Mutating a minibinder against a nucleotidyltransferase family protein

The surface that the binder covers is built from helices, a short strand and the loops beside them. It mixes leucine, phenylalanine and other nonpolar side chains with charged ones, many of them acidic. It belongs to a nucleotidyltransferase family protein from Eubacteriales, and the sequence used here may be a single domain of that protein.

Target sequence: MAQIYSINQLRDLVSPVAKQFGVKRVYVFGSYGRKEATAKSDLDLRIDAGNIRSLFELADFRLTLEERLAMPVDVVTSDIDDRRFLKTISSDEVLLYAEQ

The starting design is a minibinder of 94 residues: SRSLVGKLLAVLLLFVRMLLRRGYPSLFERGLKAFRSIRSLAEEGKSEAYVVGKIEEAFRELAKDVRENVDDPRERAQILSVINRGLRDVRENQ

The predicted pose of the binder on its target:
Amino acid sequence: MAQIYSINQLRDLVSPVAKQFGVKRVYVFGSYGRKEATAKSDLDLRIDAGNIRSLFELADFRLTLEERLAMPVDVVTSDIDDRRFLKTISSDEVLLYAEQ
Amino acid sequence: SRSLVGKLLAVLLLFVRMLLRRGYPSLFERGLKAFRSIRSLAEEGKSEAYVVGKIEEAFRELAKDVRENVDDPRERAQILSVINRGLRDVRENQ
Repeated sequence: MAQIYSINQLRDLVSPVAKQFGVKRVYVFGSYGRKEATAKSDLDLRIDAGNIRSLFELADFRLTLEERLAMPVDVVTSDIDDRRFLKTISSDEVLLYAEQ
Repeated sequence: SRSLVGKLLAVLLLFVRMLLRRGYPSLFERGLKAFRSIRSLAEEGKSEAYVVGKIEEAFRELAKDVRENVDDPRERAQILSVINRGLRDVRENQ
């Protein structure tokens, strides 16, 4: 059966990958941010990209997380998603990682 | 390290999902169908060059769909800018 991660589990699993890629911040939103996740839920993440400079690097970050978490991951940034959408999700966001 | 095909498919999926988030479910559905079809070709063992060509075609069709179906000029330009970055990456890696 697919696992439902707690926020603390997400922090532990996501932070090393975010550090590896030089990401500035990672937030979870969607069903996990709203505490409504089920075993069928994707993991929805918004990032402040930091050192991720290309679409290949962004895709690689997403795939790395999918491998580590064994679940589908979607990643959004201001580079590919508009301000209106990013504003809509801001009320649901929970911080997982911020660079020191 | 991941294969070129794998990376390009992952980029295509980023764009396809972005279309849904921007409120274009018809464009999302068409893009997702193309993504799944191309992934199947890669899984069948088609050549890298053939599959990369199909991915490039998918990006071009996505751009065409955006030009034809996104009425707001500013939003259309933003979406096309993102898609064209993906097309450039495909072309530079052929």

All structures and effects described here come from computational prediction, and none has been confirmed by experiment.

The binder approaches mainly with helix 1. Along it, K7, L8, A10, V11, L14 and F15 lie against the target helix that carries L55, F56, L58, A59 and L63. In the loop just before helix 1, binder R2 pairs with target D60 and E67, and toward the far end binder R21 pairs with target D74 and D81. Helix 4 of the binder adds R85, D89 and N93 around target L55 and F56. Each variant is made from the best design so far, called the template, and is judged against it. Mutations always refer to the binder, and target residues are identified as such.

The first variant, L4N with V11T, is predicted to destabilize the complex with the target. In the template, V11 rests against target L55 and F56, while L4 only grazes the same phenylalanine. Threonine has nearly the shape of valine but trades a methyl group for a hydroxyl, which is costly to bury without a hydrogen bond partner. The variant has no reliable bound structure, so a polarity penalty is an inference, and either mutation may be responsible. The starting design remains the template.

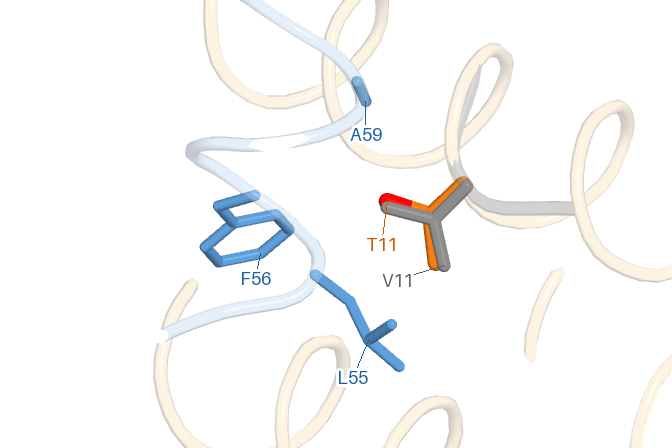
V11T is laid onto the template's pose beside target L55, F56 and A59, with the old side chain in gray, the new one in orange and target residues in blue. In every panel, a dashed line is a polar contact in that particular model; a bond that most other predictions lack is treated as absent in the text.

According to the prediction, R2K with L13A makes the binder far worse at holding the target. Besides its salt bridges, R2 lies against target L63 and forms a hydrogen bond to target T64, whereas L13 hardly reaches target R62. Lysine keeps the positive charge but lacks the broad guanidinium group that lets arginine engage several partners at once. That could explain the loss, although the variant cannot be placed with confidence and L13A may contribute. Neither mutation is kept.

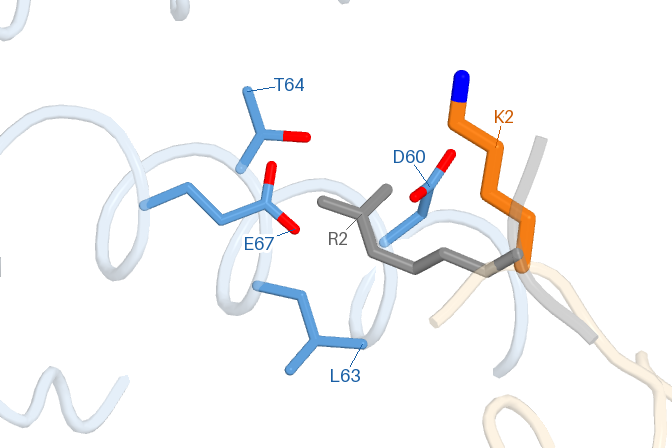
R2K is overlaid on the template's pose with target D60, L63, T64 and E67.

With L8E and M18Y, predicted affinity for the target falls sharply. In the template, L8 contacts target F56 and M18 contacts target I80. Glutamate would bring a negative charge against an aromatic ring, and tyrosine would put a rigid, bulky group where a flexible one fitted. No dependable pose emerges to distinguish these explanations, and the pair is discarded.

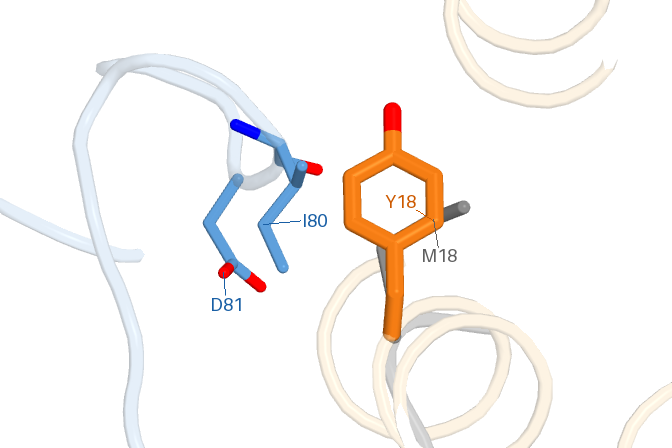
M18Y is superimposed on the template's pose near target I80 and D81.

When A10N, L13I and F15Y are modeled together, the complex is strongly destabilized. Binder A10 ordinarily sits against target L63 and F15 against target L55, with L13 at the margin. Asparagine and tyrosine would each present a polar group to a leucine, and all three new residues are somewhat less suited to a helix than those they replace. The variant's contacts are too uncertain to apportion blame, and the template stands.

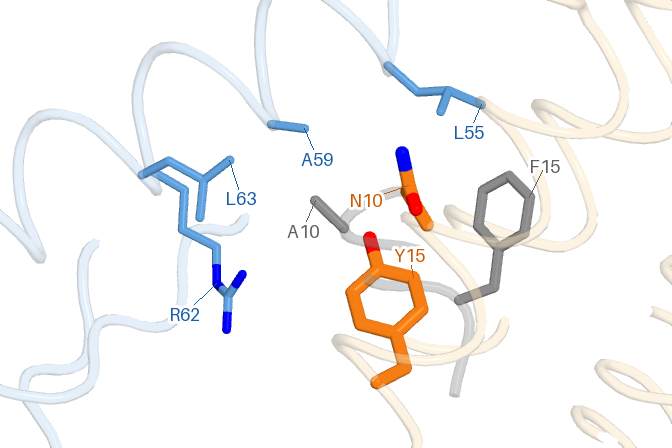
A10N and F15Y are shown with target L55, A59, R62 and L63.

The R21I variant looks, by computation, like a much worse binder than the template. R21 bridges target D74 and D81 while also lying against target V76 and F85. Isoleucine offers nonpolar surface but neither the reach nor the charge, and with it the binder finds no convincing position on the target. Because this mutation is made alone, the loss belongs to position 21, most plausibly to the missing salt bridges. Arginine stays.

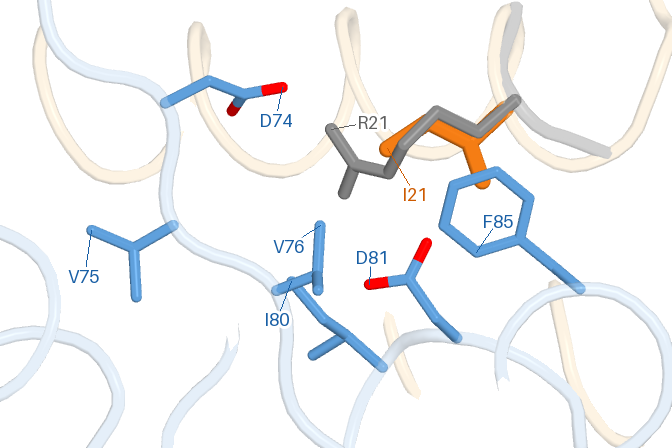
R21I is laid onto the template's pose among target D74, V75, V76, I80, D81 and F85.

The form carrying R22F and V82E is expected to grip the target far less tightly. In the template, R22 donates a hydrogen bond to the backbone of target I80, and V82 lies just within reach of target L55 and D79. A phenylalanine side chain cannot make that bond, and glutamate would add negative charge near an acidic target loop. With no trustworthy pose, this variant alone cannot separate the two effects. It is set aside.

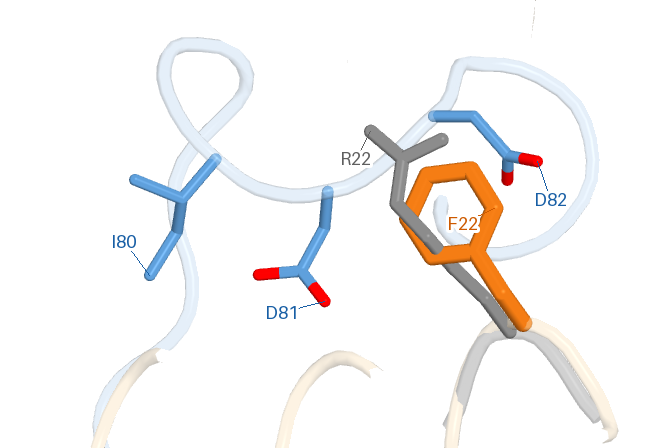
R22F is overlaid on the template's pose beside target I80, D81 and D82.

Combining R21K with V82I greatly destabilizes the predicted complex. Both mutations are conservative, yet the bound arrangement becomes uncertain. Given the result for R21I, a reasonable reading is that lysine cannot span target D74 and D81 as arginine does, so that charge alone is insufficient. The extra bulk at binder position 82 may also matter. The template is unchanged.

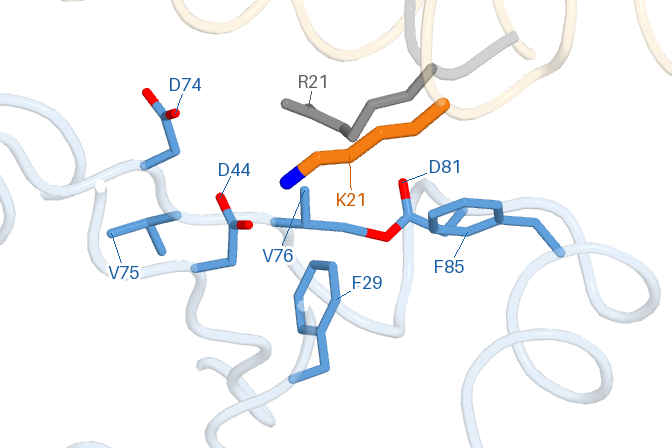
R21K is shown with target residues including D74, V76, D81 and F85.

In the prediction, R22F with N93R makes the binder better at holding the target. F22 gives up the hydrogen bond to target I80 and instead lies against target D81 and D82. R93 contacts target F56, as the asparagine did. Elsewhere, binder L4 closes on target F56 and binder K7 gains a salt bridge to target D60, while binder F15 slips away from target L55. Since R22F was also present alongside V82E, that earlier loss now seems more likely to stem from the glutamate, though the present gain cannot be assigned to either mutation alone. R22F and N93R both enter the template.

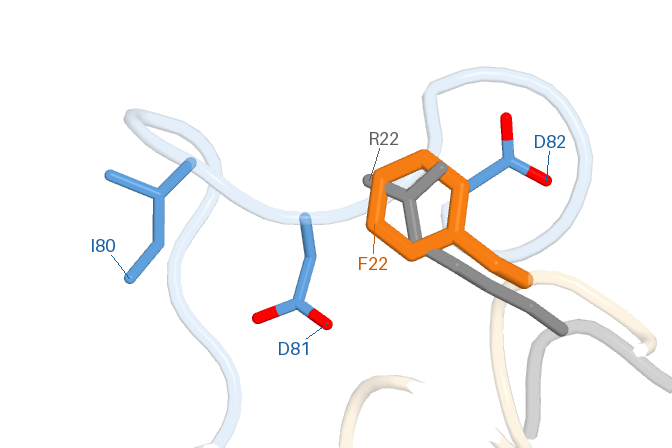
R22F is shown beside target I80, D81 and D82.

For the M18Q and G86L variant, computed affinity decreases steeply. Q18 settles against target I80, which the methionine only brushes in this template, and L86 reaches target L55 and F56 where glycine made little contact. Binder V90 also meets target F56. However, binder R2 loses its salt bridge to target D60, and binder L4 and V82 lose their packing on target F56 and I80, respectively. Added bulk may be propping the surfaces apart, so that local gains come at a cost elsewhere. Neither mutation is retained.

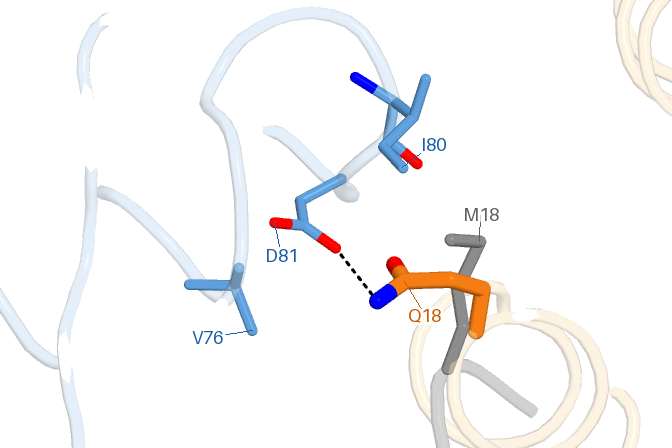
M18Q is shown with target V76, I80 and D81.

When A10Y and V82W are modeled, the complex is severely destabilized. Y10 contacts target A59 and R62 in place of target L63. W82 keeps the valine's contact with target I80, and also lies against target D79 and bonds to its backbone. Binder K7 and F15 gain some packing, but in the middle of helix 1, V11 parts from target F56 and L14 from target A59. One or both large rings probably disturb the seating of that helix, and the pair is dropped.

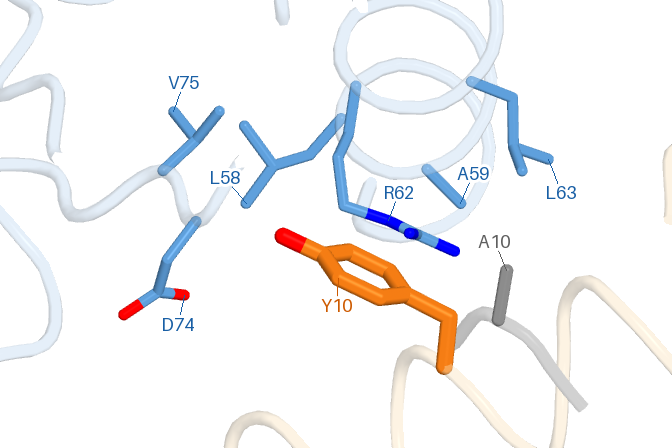
A10Y is shown with target L58, A59, R62, L63, D74 and V75.

The D89E variant looks like a better binder than the template in the prediction. D89 already accepts hydrogen bonds from the backbone of target L55 and F56 and touches the phenylalanine. These residues begin a target helix, where exposed backbone amides suit a negative side chain. E89 preserves the bonds and extends its packing to target S54 and L55, and binder F15 returns to target L55. The extra methylene group seems to let the carboxylate cap the helix with a more comfortable fit. D89E is carried forward.

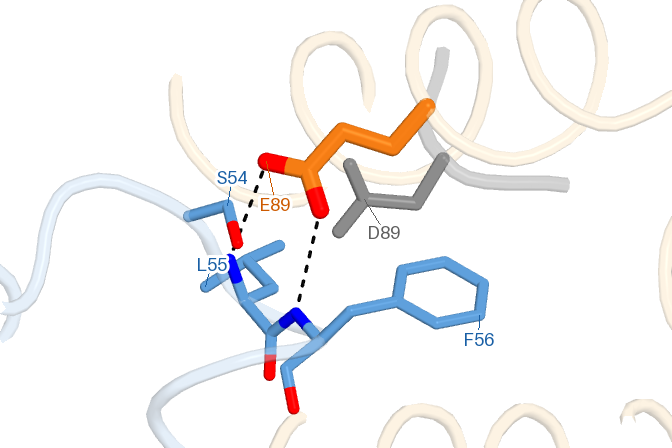
D89E is shown with target S54, L55 and F56.

The form with R2I, F22R and Q78A is predicted to grip the target less tightly. I2 still touches target L63 but gives up the polar links to target D60, T64 and E67. R22 recovers its bond to the backbone of target I80, and binder M18 packs there again, while A78 loses the bond that glutamine made to the backbone of target D81. The missing salt bridges are an attractive explanation, but three simultaneous mutations leave the matter open. None is adopted.

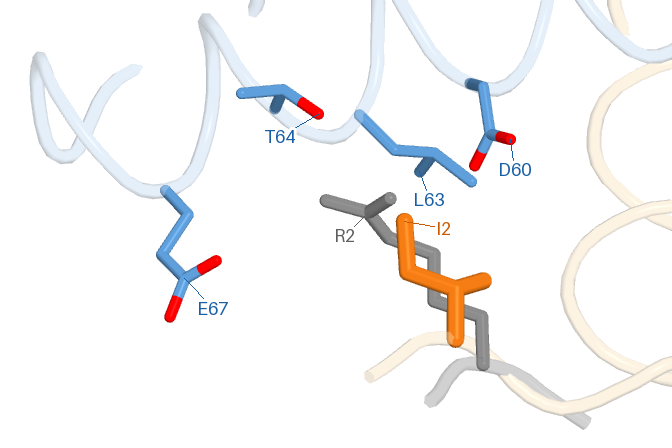
R2I is shown with target D60, L63, T64 and E67.

Together, L4S and R85I destabilize the modeled complex. Serine no longer holds the contact that L4 had with target F56. I85 touches target S54 and T77 as well as target L55, the arginine's partner, but the whole binder now sits differently, so these contacts are not simple additions to the old interface. Either mutation could cause the shift. The template keeps L4 and R85.

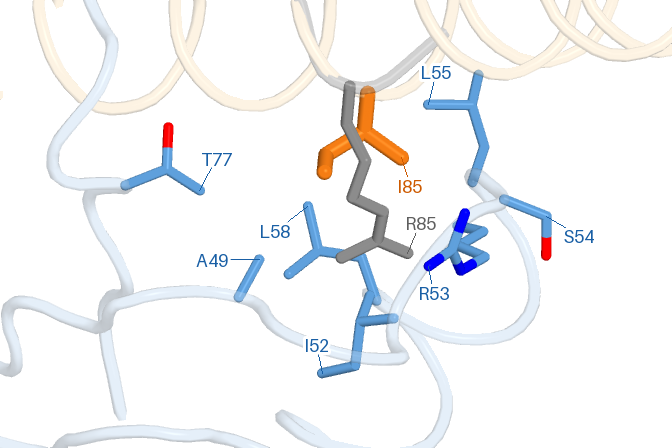
R85I is shown with the template laid onto the variant's pose, near target residues including S54, L55 and T77.

According to the prediction, A10G with F35R improves the binder's hold on the target. G10 gives up the alanine's contact with target L63 and only skims target A59 and R62. On helix 2, where F35 had no lasting contact, R35 comes close to the like charge of target R62. Neither local change explains the gain. Binder R17 does acquire packing against target D74, so a smaller residue at position 10 may let helix 1 settle, but this is conjecture. Both mutations join the template.

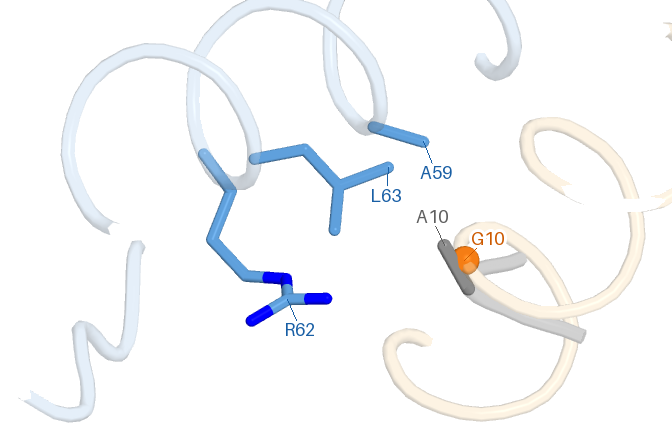
A10G is shown with target A59, R62 and L63.

The predicted affinity of the R30K variant is roughly maintained. Position 30 lies on helix 2, and neither side chain engages the target consistently, so a substitution that preserves charge has little to disturb. The salt bridge from binder K7 to target D60 disappears without evident cost, suggesting that it contributes little. The template retains R30.

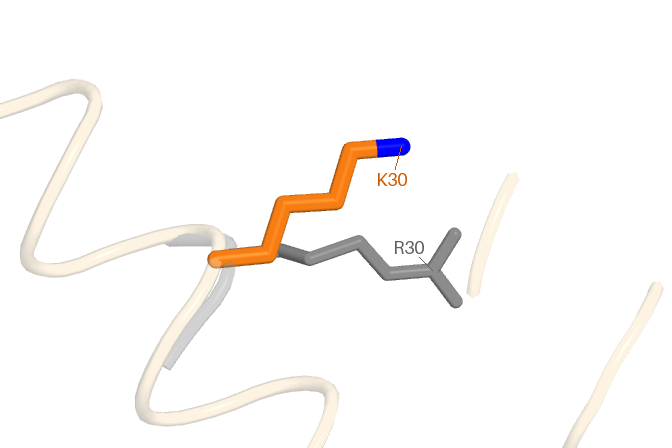
R30K is shown with no target residue close enough to be drawn.

When G86V is modeled, the complex is destabilized. Valine presses against target L55, which glycine scarcely touched. At the same time, binder F15 and E89 lose contact with that leucine, and E89 loses its bond to the backbone of target F56, although binder R21 gains packing on target D81. This single mutation agrees with the earlier variant containing G86L: a bulky side chain here appears to crowd out more useful neighbors. Glycine stays.

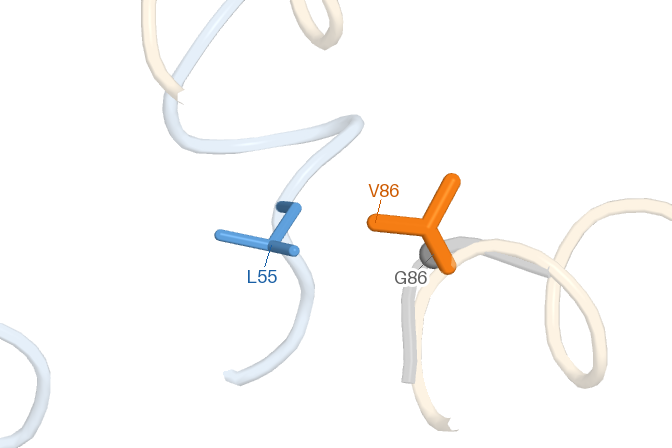
G86V is shown next to target L55.

The V82L form is computed to grip the target less tightly. Leucine contacts target I80 just as valine does and gains no new partner, while binder E89 loses contact with target S54 and the salt bridge between binder K7 and target D60 opens. That bridge also opened harmlessly with R30K, so a subtle misfit of the longer side chain is the likelier cause. V82 is retained.

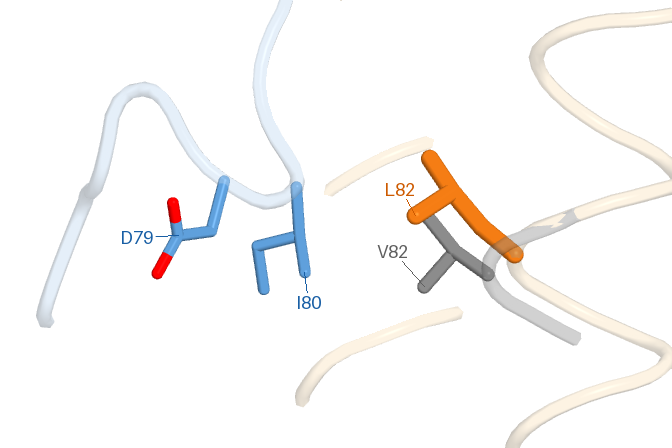
V82L is shown with target D79 and I80.

The combination of G6Q, K7L and E29A is predicted to stabilize the complex. L7 lies against target F56 and D60 as lysine did, without the salt bridge. Q6, like the glycine before it, only grazes target L63, and position 29 makes no steady contact in either form. Leucine may suit the aromatic ring better, and replacing glycine may stiffen helix 1, but the contacts do not single out a cause. All three mutations pass into the template.

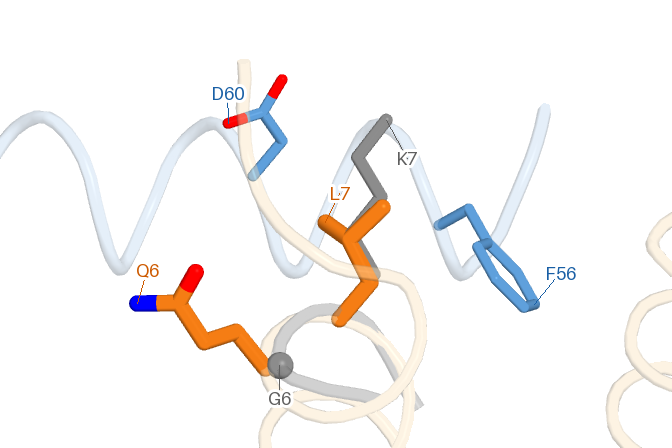
K7L and G6Q are shown with target F56 and D60.

By prediction, R2L makes the binder far worse at holding the target. Leucine might still meet target L63, but it cannot replace the arginine's interactions with target D60, T64 and E67, and no reliable complex is obtained. This mutation isolates what the variants containing R2K and R2I only suggested, that position 2 matters in its own right. The template keeps its arginine.

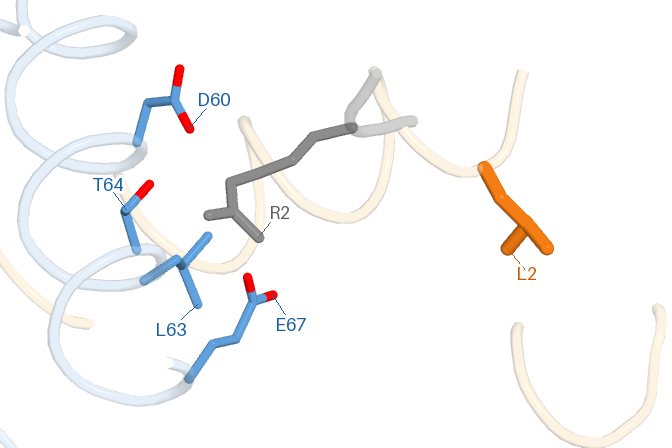
R2L is laid onto the template's pose with target D60, L63, T64 and E67.

The best design overall carries G6Q, K7L, A10G, R22F, E29A, F35R, D89E and N93R. It is predicted to bind far better than the starting design, and its interface is modeled with confidence.

Final sequence: SRSLVQLLLGVLLLFVRMLLRFGYPSLFARGLKARRSIRSLAEEGKSEAYVVGKIEEAFRELAKDVRENVDDPRERAQILSVINRGLREVRERQ

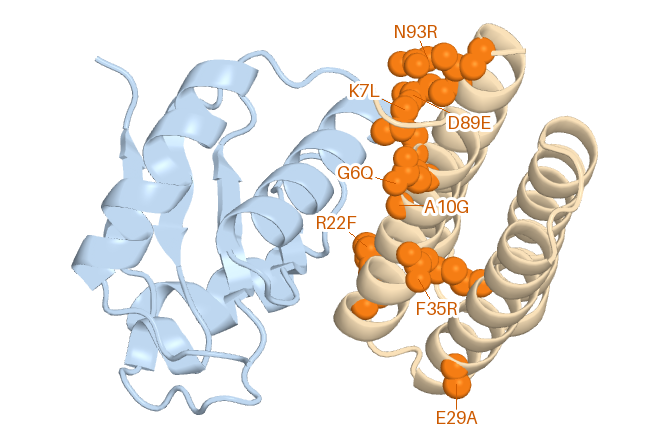
The whole final complex is shown with the target in pale blue, the binder in pale orange and the side chains that differ from the start as orange spheres.

Against this target, the predictions favor a nonpolar helical face with an arginine anchor near each end. Binder R2 serves target D60 and E67, and binder R21 serves target D74 and D81. Replacing either alone with a branched nonpolar residue is very costly, and lysine fares badly too, although it appears only alongside other mutations. Between the anchors, binder L4, L7, L8, V11, L14 and F15 cover the patch formed by target L55, F56, L58 and A59. On helix 4, glutamate is preferred to aspartate at position 89, where it caps the target helix. Binder F22 against target D81 and D82, and binder R93 against target F56, are favored as a pair.

The predictions also favor small side chains where the surfaces come close: glycine at binder position 86, valine at 82 and, on less direct evidence, glycine or alanine at 10. They disfavor losing either arginine anchor, adding polar groups to the nonpolar face, and enlarging those small residues, even when a larger side chain makes new contacts of its own.